# Reading the interface between a minibinder and SsrA-binding protein

The target is bacterial SsrA-binding protein, which works with tmRNA to rescue stalled ribosomes.

Target sequence: MGMVINKLAHREYQIGDTYVAGVALTGAEVKSLREGRGSLRDGYVKIINSELFLVGADLSQYSHYSGKEYDAKRSRKLLMKAREILKIQKQIEGKPLTLVPLKLFFKGRWVKCEIGVGKGKKEWEKREDIKKRDTDREMAKAMKNKV

Starting binder, 94 residues: GERVYRLTQPVASADDVVDALRDAAEIAREMRALGRGSDGDVPSGIAVRAPSMPDDDDPDVDGYLEIYLTDAGIDRLTALLEADDEAALAALVQ

The predicted pose of the binder on its target:
Amino acid sequence: MGMVINKLAHREYQIGDTYVAGVALTGAEVKSLREGRGSLRDGYVKIINSELFLVGADLSQYSHYSGKEYDAKRSRKLLMKAREILKIQKQIEGKPLTLVPLKLFFKGRWVKCEIGVGKGKKEWEKREDIKKRDTDREMAKAMKNKV
Amino acid sequence: GERVYRLTQPVASADDVVDALRDAAEIAREMRALGRGSDGDVPSGIAVRAPSMPDDDDPDVDGYLEIYLTDAGIDRLTALLEADDEAALAALVQ
């Protein structure tokens, strides 16, 4: 069973409440997800006119359909009861919170997206890859300047 | 333009349409009380679209309704639901 997980979400955000929505996908996109092809890395969720959209998520397709239009990163409507959308709006309104796509998965035959309410982490909380690279640069500078 | 309330309601089958409209009317009244409308143009006060419905040809795609209501449309849809006229309610879907 195919699944796409946003591996960077917990590095970039402190995730609080989560919600599950359906996803309006084409048949080609469903096939891509069944093969586990895709990325949520550059994806985000936004509310426009009380509707939810998954923006920037990539559902890749093999190139053997050359010459036909396939937009791997098209915006996709998320299918959630409007009452839950209102609840999320109230929760994030006026606060430094963002909606983060956590994973795409199947529940039965239906495609679902888990969405987290996230608060951006402070720089020292994001330290794994970036801080290690920065530390290596600072050490290299310090050794270069020893004369 | 006129204040419009925009709703997406998941449906598992065509048989769920009336229940989805009932939920939509309830939620739209709540949206109206909270001032969550946006500018739009819905000449008859109610528009219901089914851009995707579950069917045998593409059973892996989620079904949903797009529902657009003006203030008057909420009142009209509420009246149709209270009358329990399933044929009139089903006829709203475009």

The target's site includes a helix carrying A82, R83, L86 and K90, and strands carrying E51, K77, L79 and W110, with loops around them. Structures and outcomes alike are computed here, and no experiment stands behind any verdict. Each mutant is compared with the parent sequence, meaning the best design so far.

## 1. S38->Y

Q: Binder S38, on strand 2, rests against target N49. What does S38->Y do?

A: Predicted binding is reduced. The mutant cannot be placed reliably, but the ring may be too bulky here.

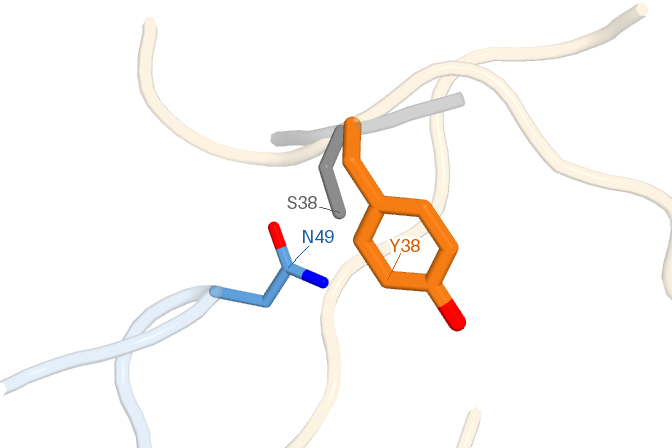
S38->Y laid onto the parent's pose near target N49, with the old side chain gray, the new one orange and the target blue. Each close-up shows one of several predicted models, with close polar atoms joined by dashes; some don't hold up in repeat predictions, and the text doesn't count them.

## 2. S38->T and D60->E

Q: Binder S38 touches target N49, and loop residue D60 forms a salt bridge with target R34. How do S38->T and D60->E fare together?

A: The modelled interaction gets weaker, and the pose is uncertain. Both edits keep similar chemistry, so shape may matter, though neither can be blamed alone.

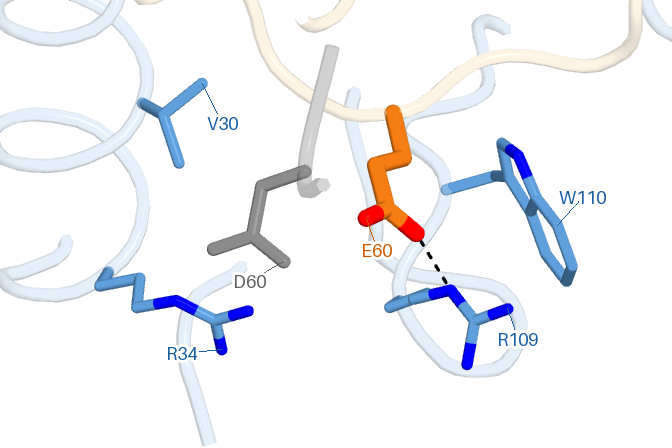
D60->E with target V30, R34, R109 and W110.

## 3. D62->Q

Q: Binder loop residue D62 lies against target L79 and W110. What happens when D62->Q removes its charge?

A: Predicted binding is essentially unchanged, and the parent sequence stays. Glutamine touches the same residues, suggesting that either side chain serves in this setting.

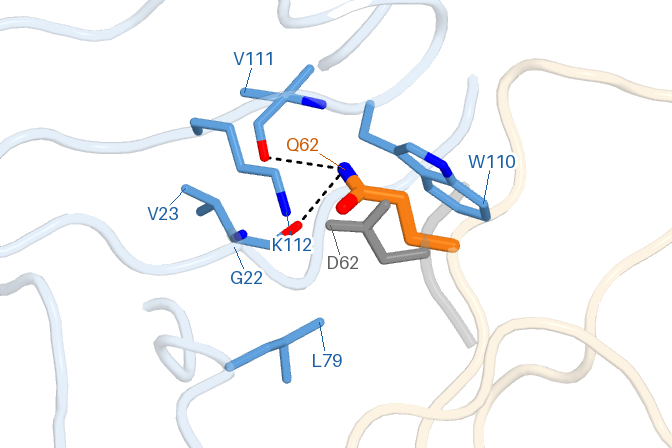
D62->Q with target L79, W110 and K112.

## 4. L34->M

Q: Binder L34, on helix 1, grazes target L86 and K90. Does L34->M matter?

A: The predicted effect is about neutral, and the edit is not kept. Methionine leans on target K90 while binder R36 leaves target L86, perhaps an even trade.

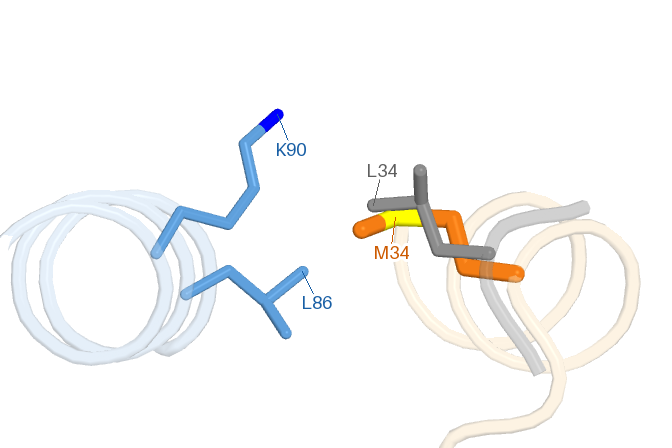
L34->M with target L86 and K90.

## 5. L7->I and M31->I

Q: Binder L7, on strand 1, meets target A82, and M31, on helix 1, brushes target S50 and L86. What follows from L7->I with M31->I?

A: The pair is expected to hurt, and no dependable pose emerges. Isoleucine branches close to the backbone, which may fit poorly at either position.

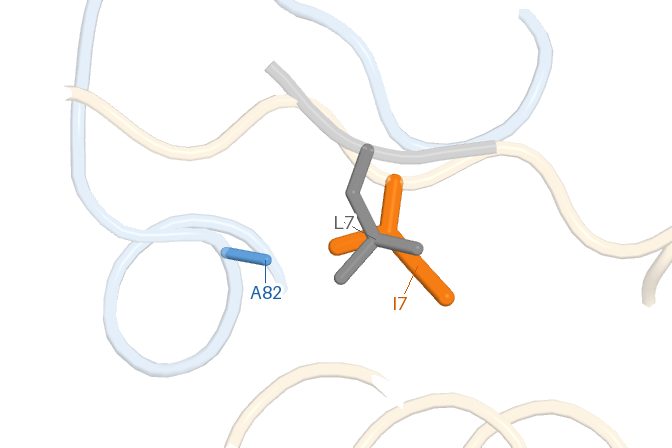
L7->I with target A82.

## 6. L34->Y and V61->F

Q: Binder L34 only skims target L86 and K90, as loop residue V61 does target L25 and W110. What do the larger side chains of L34->Y and V61->F bring?

A: Predicted binding is reduced. One or both rings may crowd the interface, but the placement is too uncertain to tell.

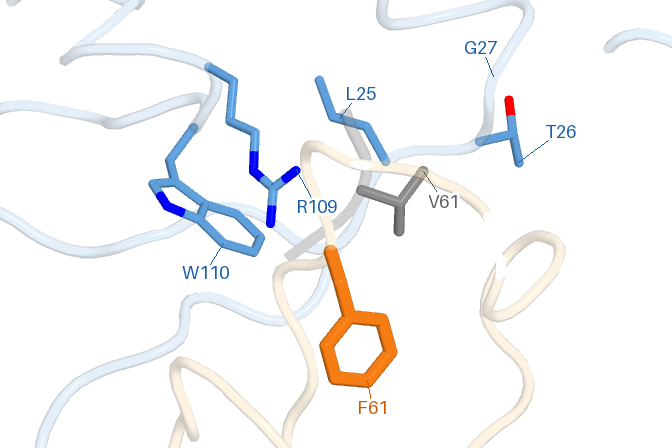
V61->F laid onto the parent's pose near target L25, R109 and W110.

## 7. L7->I

Q: Binder L7 sits against target A82. What does L7->I do alone?

A: The predicted effect is negative even without the edit at 31, and the pose is again unresolved. Since leucine and isoleucine are isomers, branching is a likelier cause than size.

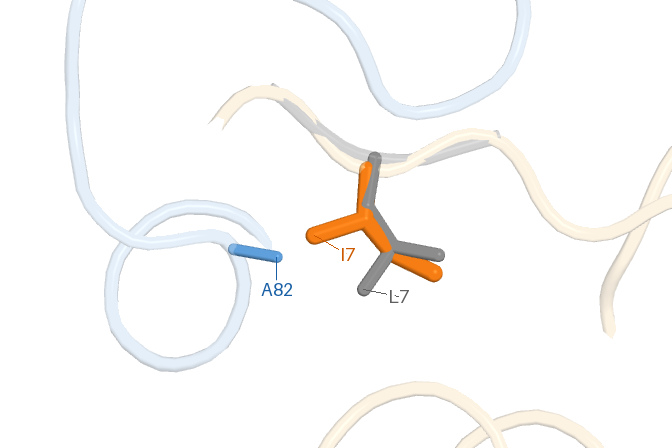
L7->I laid onto the parent's pose beside target A82.

## 8. I27->V

Q: Binder I27, on helix 1, presses against target A82 and R83. What comes of removing one carbon with I27->V?

A: Predicted binding is greatly improved, and this mutant becomes the parent sequence. Valine keeps those contacts, and binder E30 gains a salt bridge with target K90. A smaller nonpolar side chain may let the two helices settle together better.

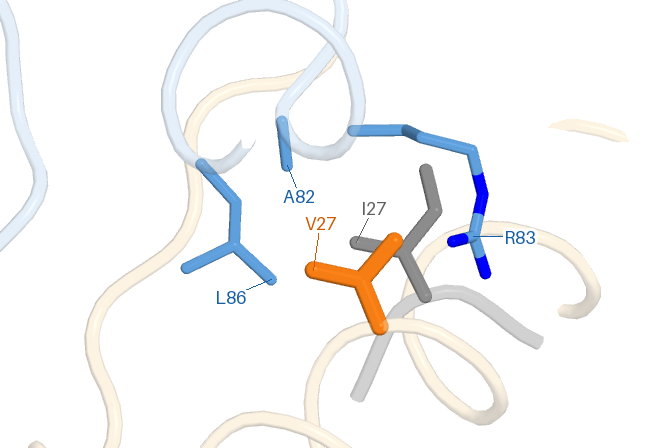
I27->V with target A82, R83 and L86.

## 9. Y64->W and E66->D

Q: On binder strand 4, Y64 covers target A24 and L79, while E66 pairs with target K77 near the like-charged target E51. What is the effect of Y64->W with E66->D?

A: The modelled interaction gets stronger, and both edits are carried forward. Each position keeps its partners. Binder D60 gains a backbone hydrogen bond to target W110, which binder V61 now also contacts, while binder T8 loses its hydrogen bond to target E51. The broader ring may cover the nonpolar patch better, or the shorter acid may fit better, but the credit cannot be divided.

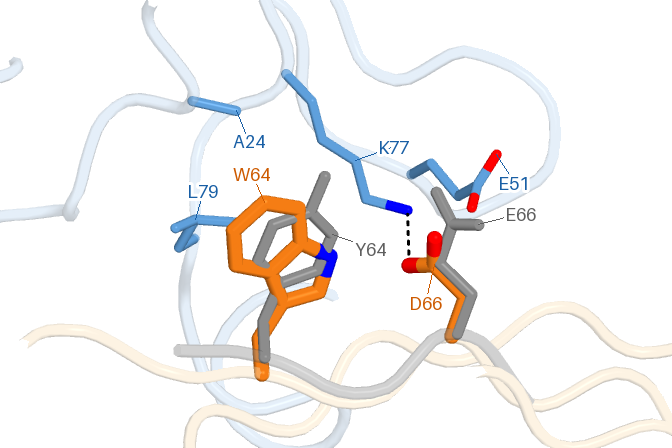
Y64->W and E66->D with target A24, E51, K77 and L79.

## 10. V27->Q

Q: Binder V27 contacts target A82 and R83. How does V27->Q fare?

A: Predicted binding is sharply reduced, with no trustworthy pose. Glutamine is longer and polar, and probably suits a close approach to alanine poorly.

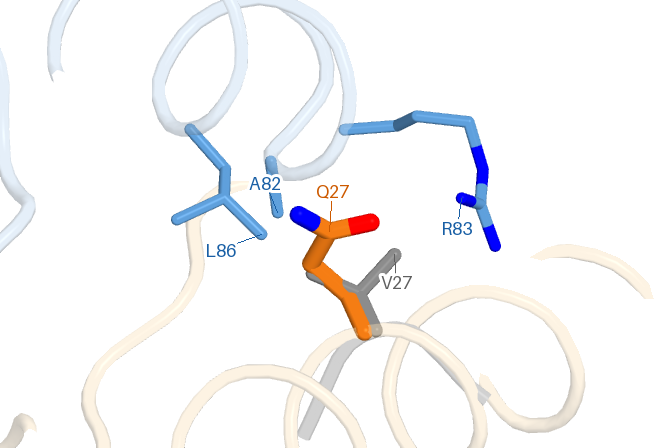
V27->Q laid onto the parent's pose near target A82, R83 and L86.

## 11. E30->N

Q: Binder E30, on helix 1, forms salt bridges with target R83 and K90 and lies along L86. What does E30->N change?

A: It is expected to hurt badly. The pose is uncertain, but a shorter, neutral side chain presumably cannot replace the attraction to these basic residues.

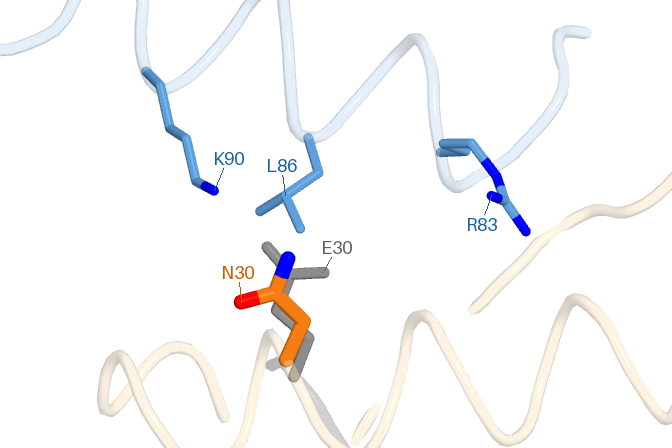
E30->N with target R83, L86 and K90.

## 12. V27->W

Q: Binder V27 rests on target A82 and R83. What about V27->W?

A: The modelled interaction gets much weaker, and no clear arrangement emerges. Tryptophan is hydrophobic but probably too large for the space between the helices.

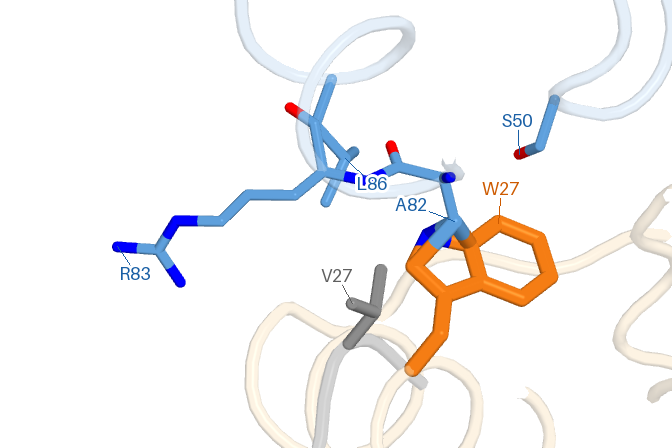
V27->W with target S50, A82, R83 and L86.

## 13. E30->Y

Q: Binder E30 spans target R83, L86 and K90. How does an aromatic ring, through E30->Y, compare?

A: The predicted effect is strongly negative, with no reliable placement. Tyrosine and asparagine differ in size but both lack the negative charge, which points to charge as the likely need.

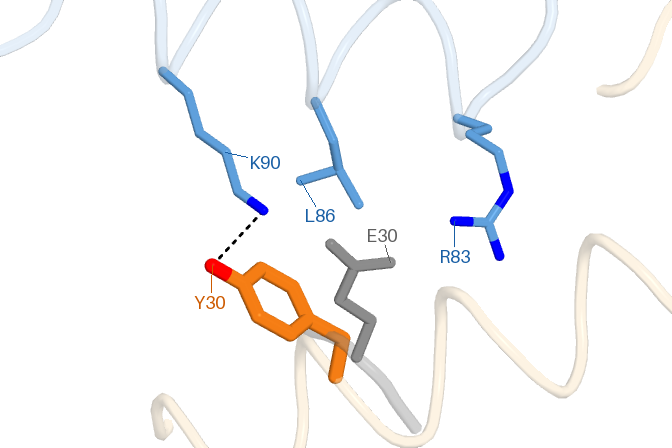
E30->Y with target R83, L86 and K90.

## 14. T8->M

Q: Binder T8, on strand 1, hydrogen-bonds to target K77, touches K77 and L79, and shares a backbone hydrogen bond with A82. What does T8->M do?

A: Predicted binding is reduced. Methionine retains the packing and backbone bond but, lacking a hydroxyl, drops the hydrogen bond to K77. Binder W64 gains contact with target M80, yet binder Q9, E26 and D58 lose their polar links to target A82, R83 and R109, respectively. Those losses plausibly outweigh the gain.

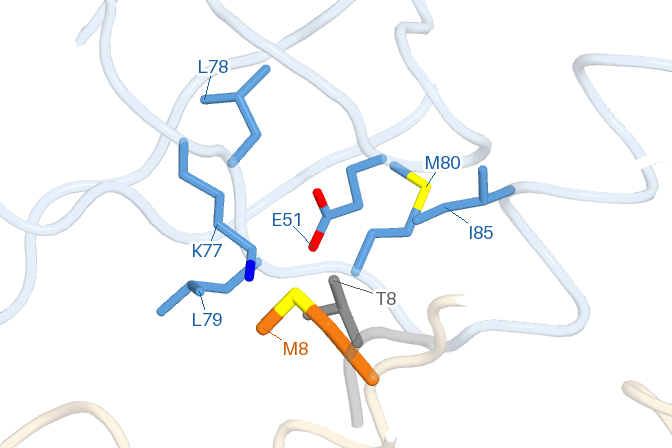
T8->M with target E51, K77, L79 and M80.

## 15. T8->V and S38->M

Q: Binder T8 engages target K77, L79 and A82, and binder S38 meets target N49. What happens with T8->V and S38->M?

A: Together they are expected to hurt greatly, and the pose is unresolved. Losing the hydroxyl at 8, adding bulk at 38, or both could be responsible.

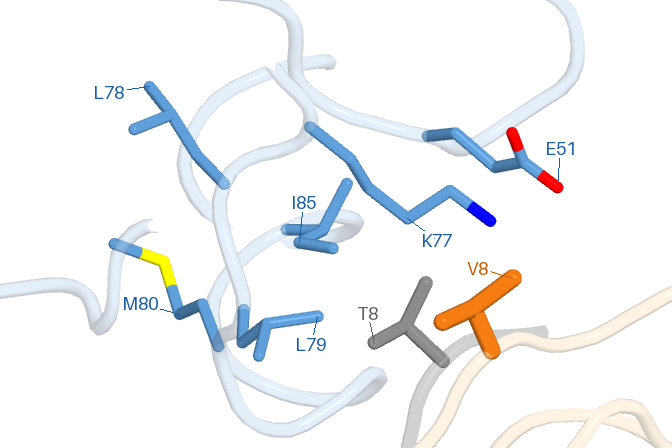
T8->V with target E51, K77, L79 and M80.

## 16. P10->F and Y68->K

Q: Binder P10, on strand 1, nestles against target L79, M80 and K81, while Y68, on strand 4, hardly reaches target E51. How do P10->F and Y68->K fare?

A: The modelled interaction gets far weaker. F10 keeps only K81, and K68 finds no lasting partner. Binder E30, R36 and D60 lose links to target R83, L86 and W110, respectively. Replacing the compact proline may shift the binder, though neither edit is tested alone.

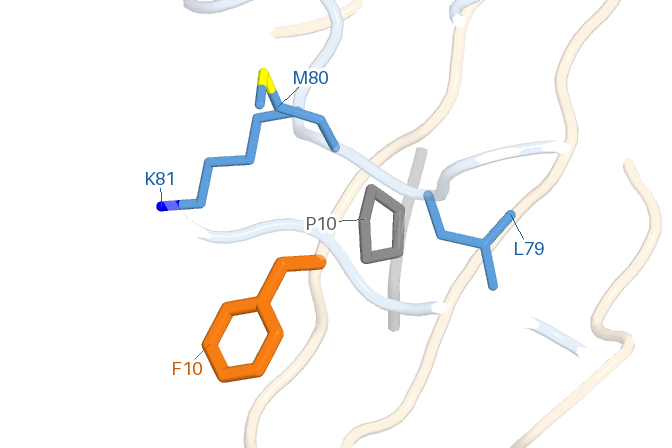
P10->F with target L79, M80 and K81.

## 17. D62->Q

Q: In the current parent sequence, binder D62 touches target W110 and forms a salt bridge with target K112. What does D62->Q do here?

A: Predicted binding is improved, and the edit is kept. Glutamine gives up the salt bridge and lies against target L79 and W110. Binder P59 gains contact with target R109 and a backbone hydrogen bond to W110, and binder W64 reaches target K77. Binder R36, D58 and V61 lose links to target L86, R109 and W110, respectively. The same edit is neutral in mutant 3, so its value appears to depend on the intervening edits. The contacts do not fully explain why.

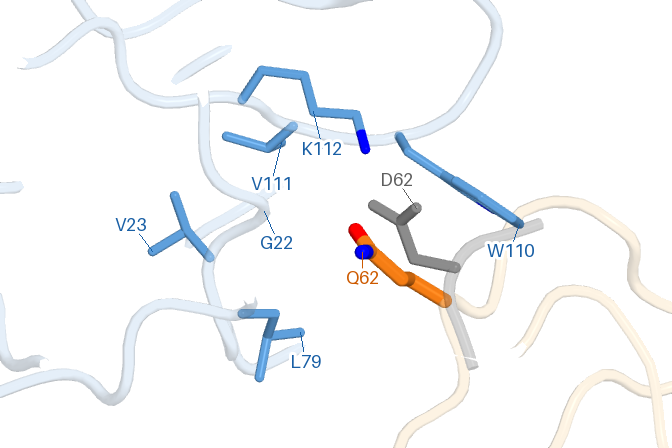
D62->Q with target L79, W110 and K112.

## What this target wants

The best design overall is mutant 17, which combines I27->V, D62->Q, Y64->W and E66->D. Its predicted binding is greatly improved over the start, and its interface is modelled with confidence.

Final sequence: GERVYRLTQPVASADDVVDALRDAAEVAREMRALGRGSDGDVPSGIAVRAPSMPDDDDPDVQGWLDIYLTDAGIDRLTALLEADDEAALAALVQ

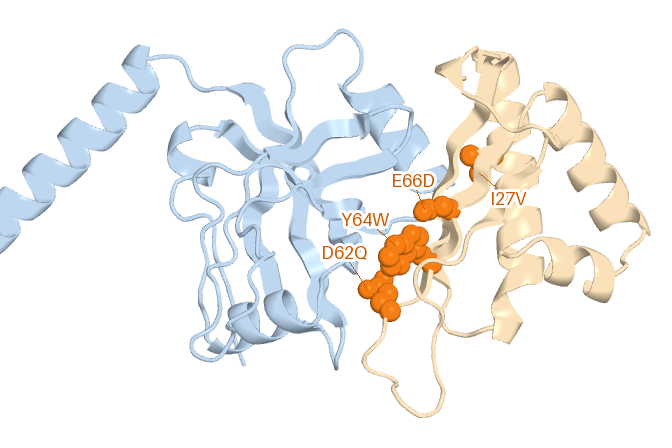
The final complex, with the target pale blue, the binder pale orange and side chains that differ from the start as orange spheres.

Against the target's helix, the predictions favor a small nonpolar valine at binder position 27, facing target A82 and R83, and glutamate at 30, pairing with target R83 and K90. Binder D23 and E26 also pair with R83, while binder M31 and L34 cover target L86.

Along binder strand 1, they favor leucine at 7, a hydrogen-bonding threonine at 8 and probably proline at 10. Around target K77, L79 and W110, they favor binder W64 and D66, tested only as a pair, and neutral Q62 once the other retained edits are present.

The predictions argue against glutamine or tryptophan at 27, losing the acid at 30, isoleucine at 7, losing the hydroxyl at 8 and, probably, enlarging the serine at 38.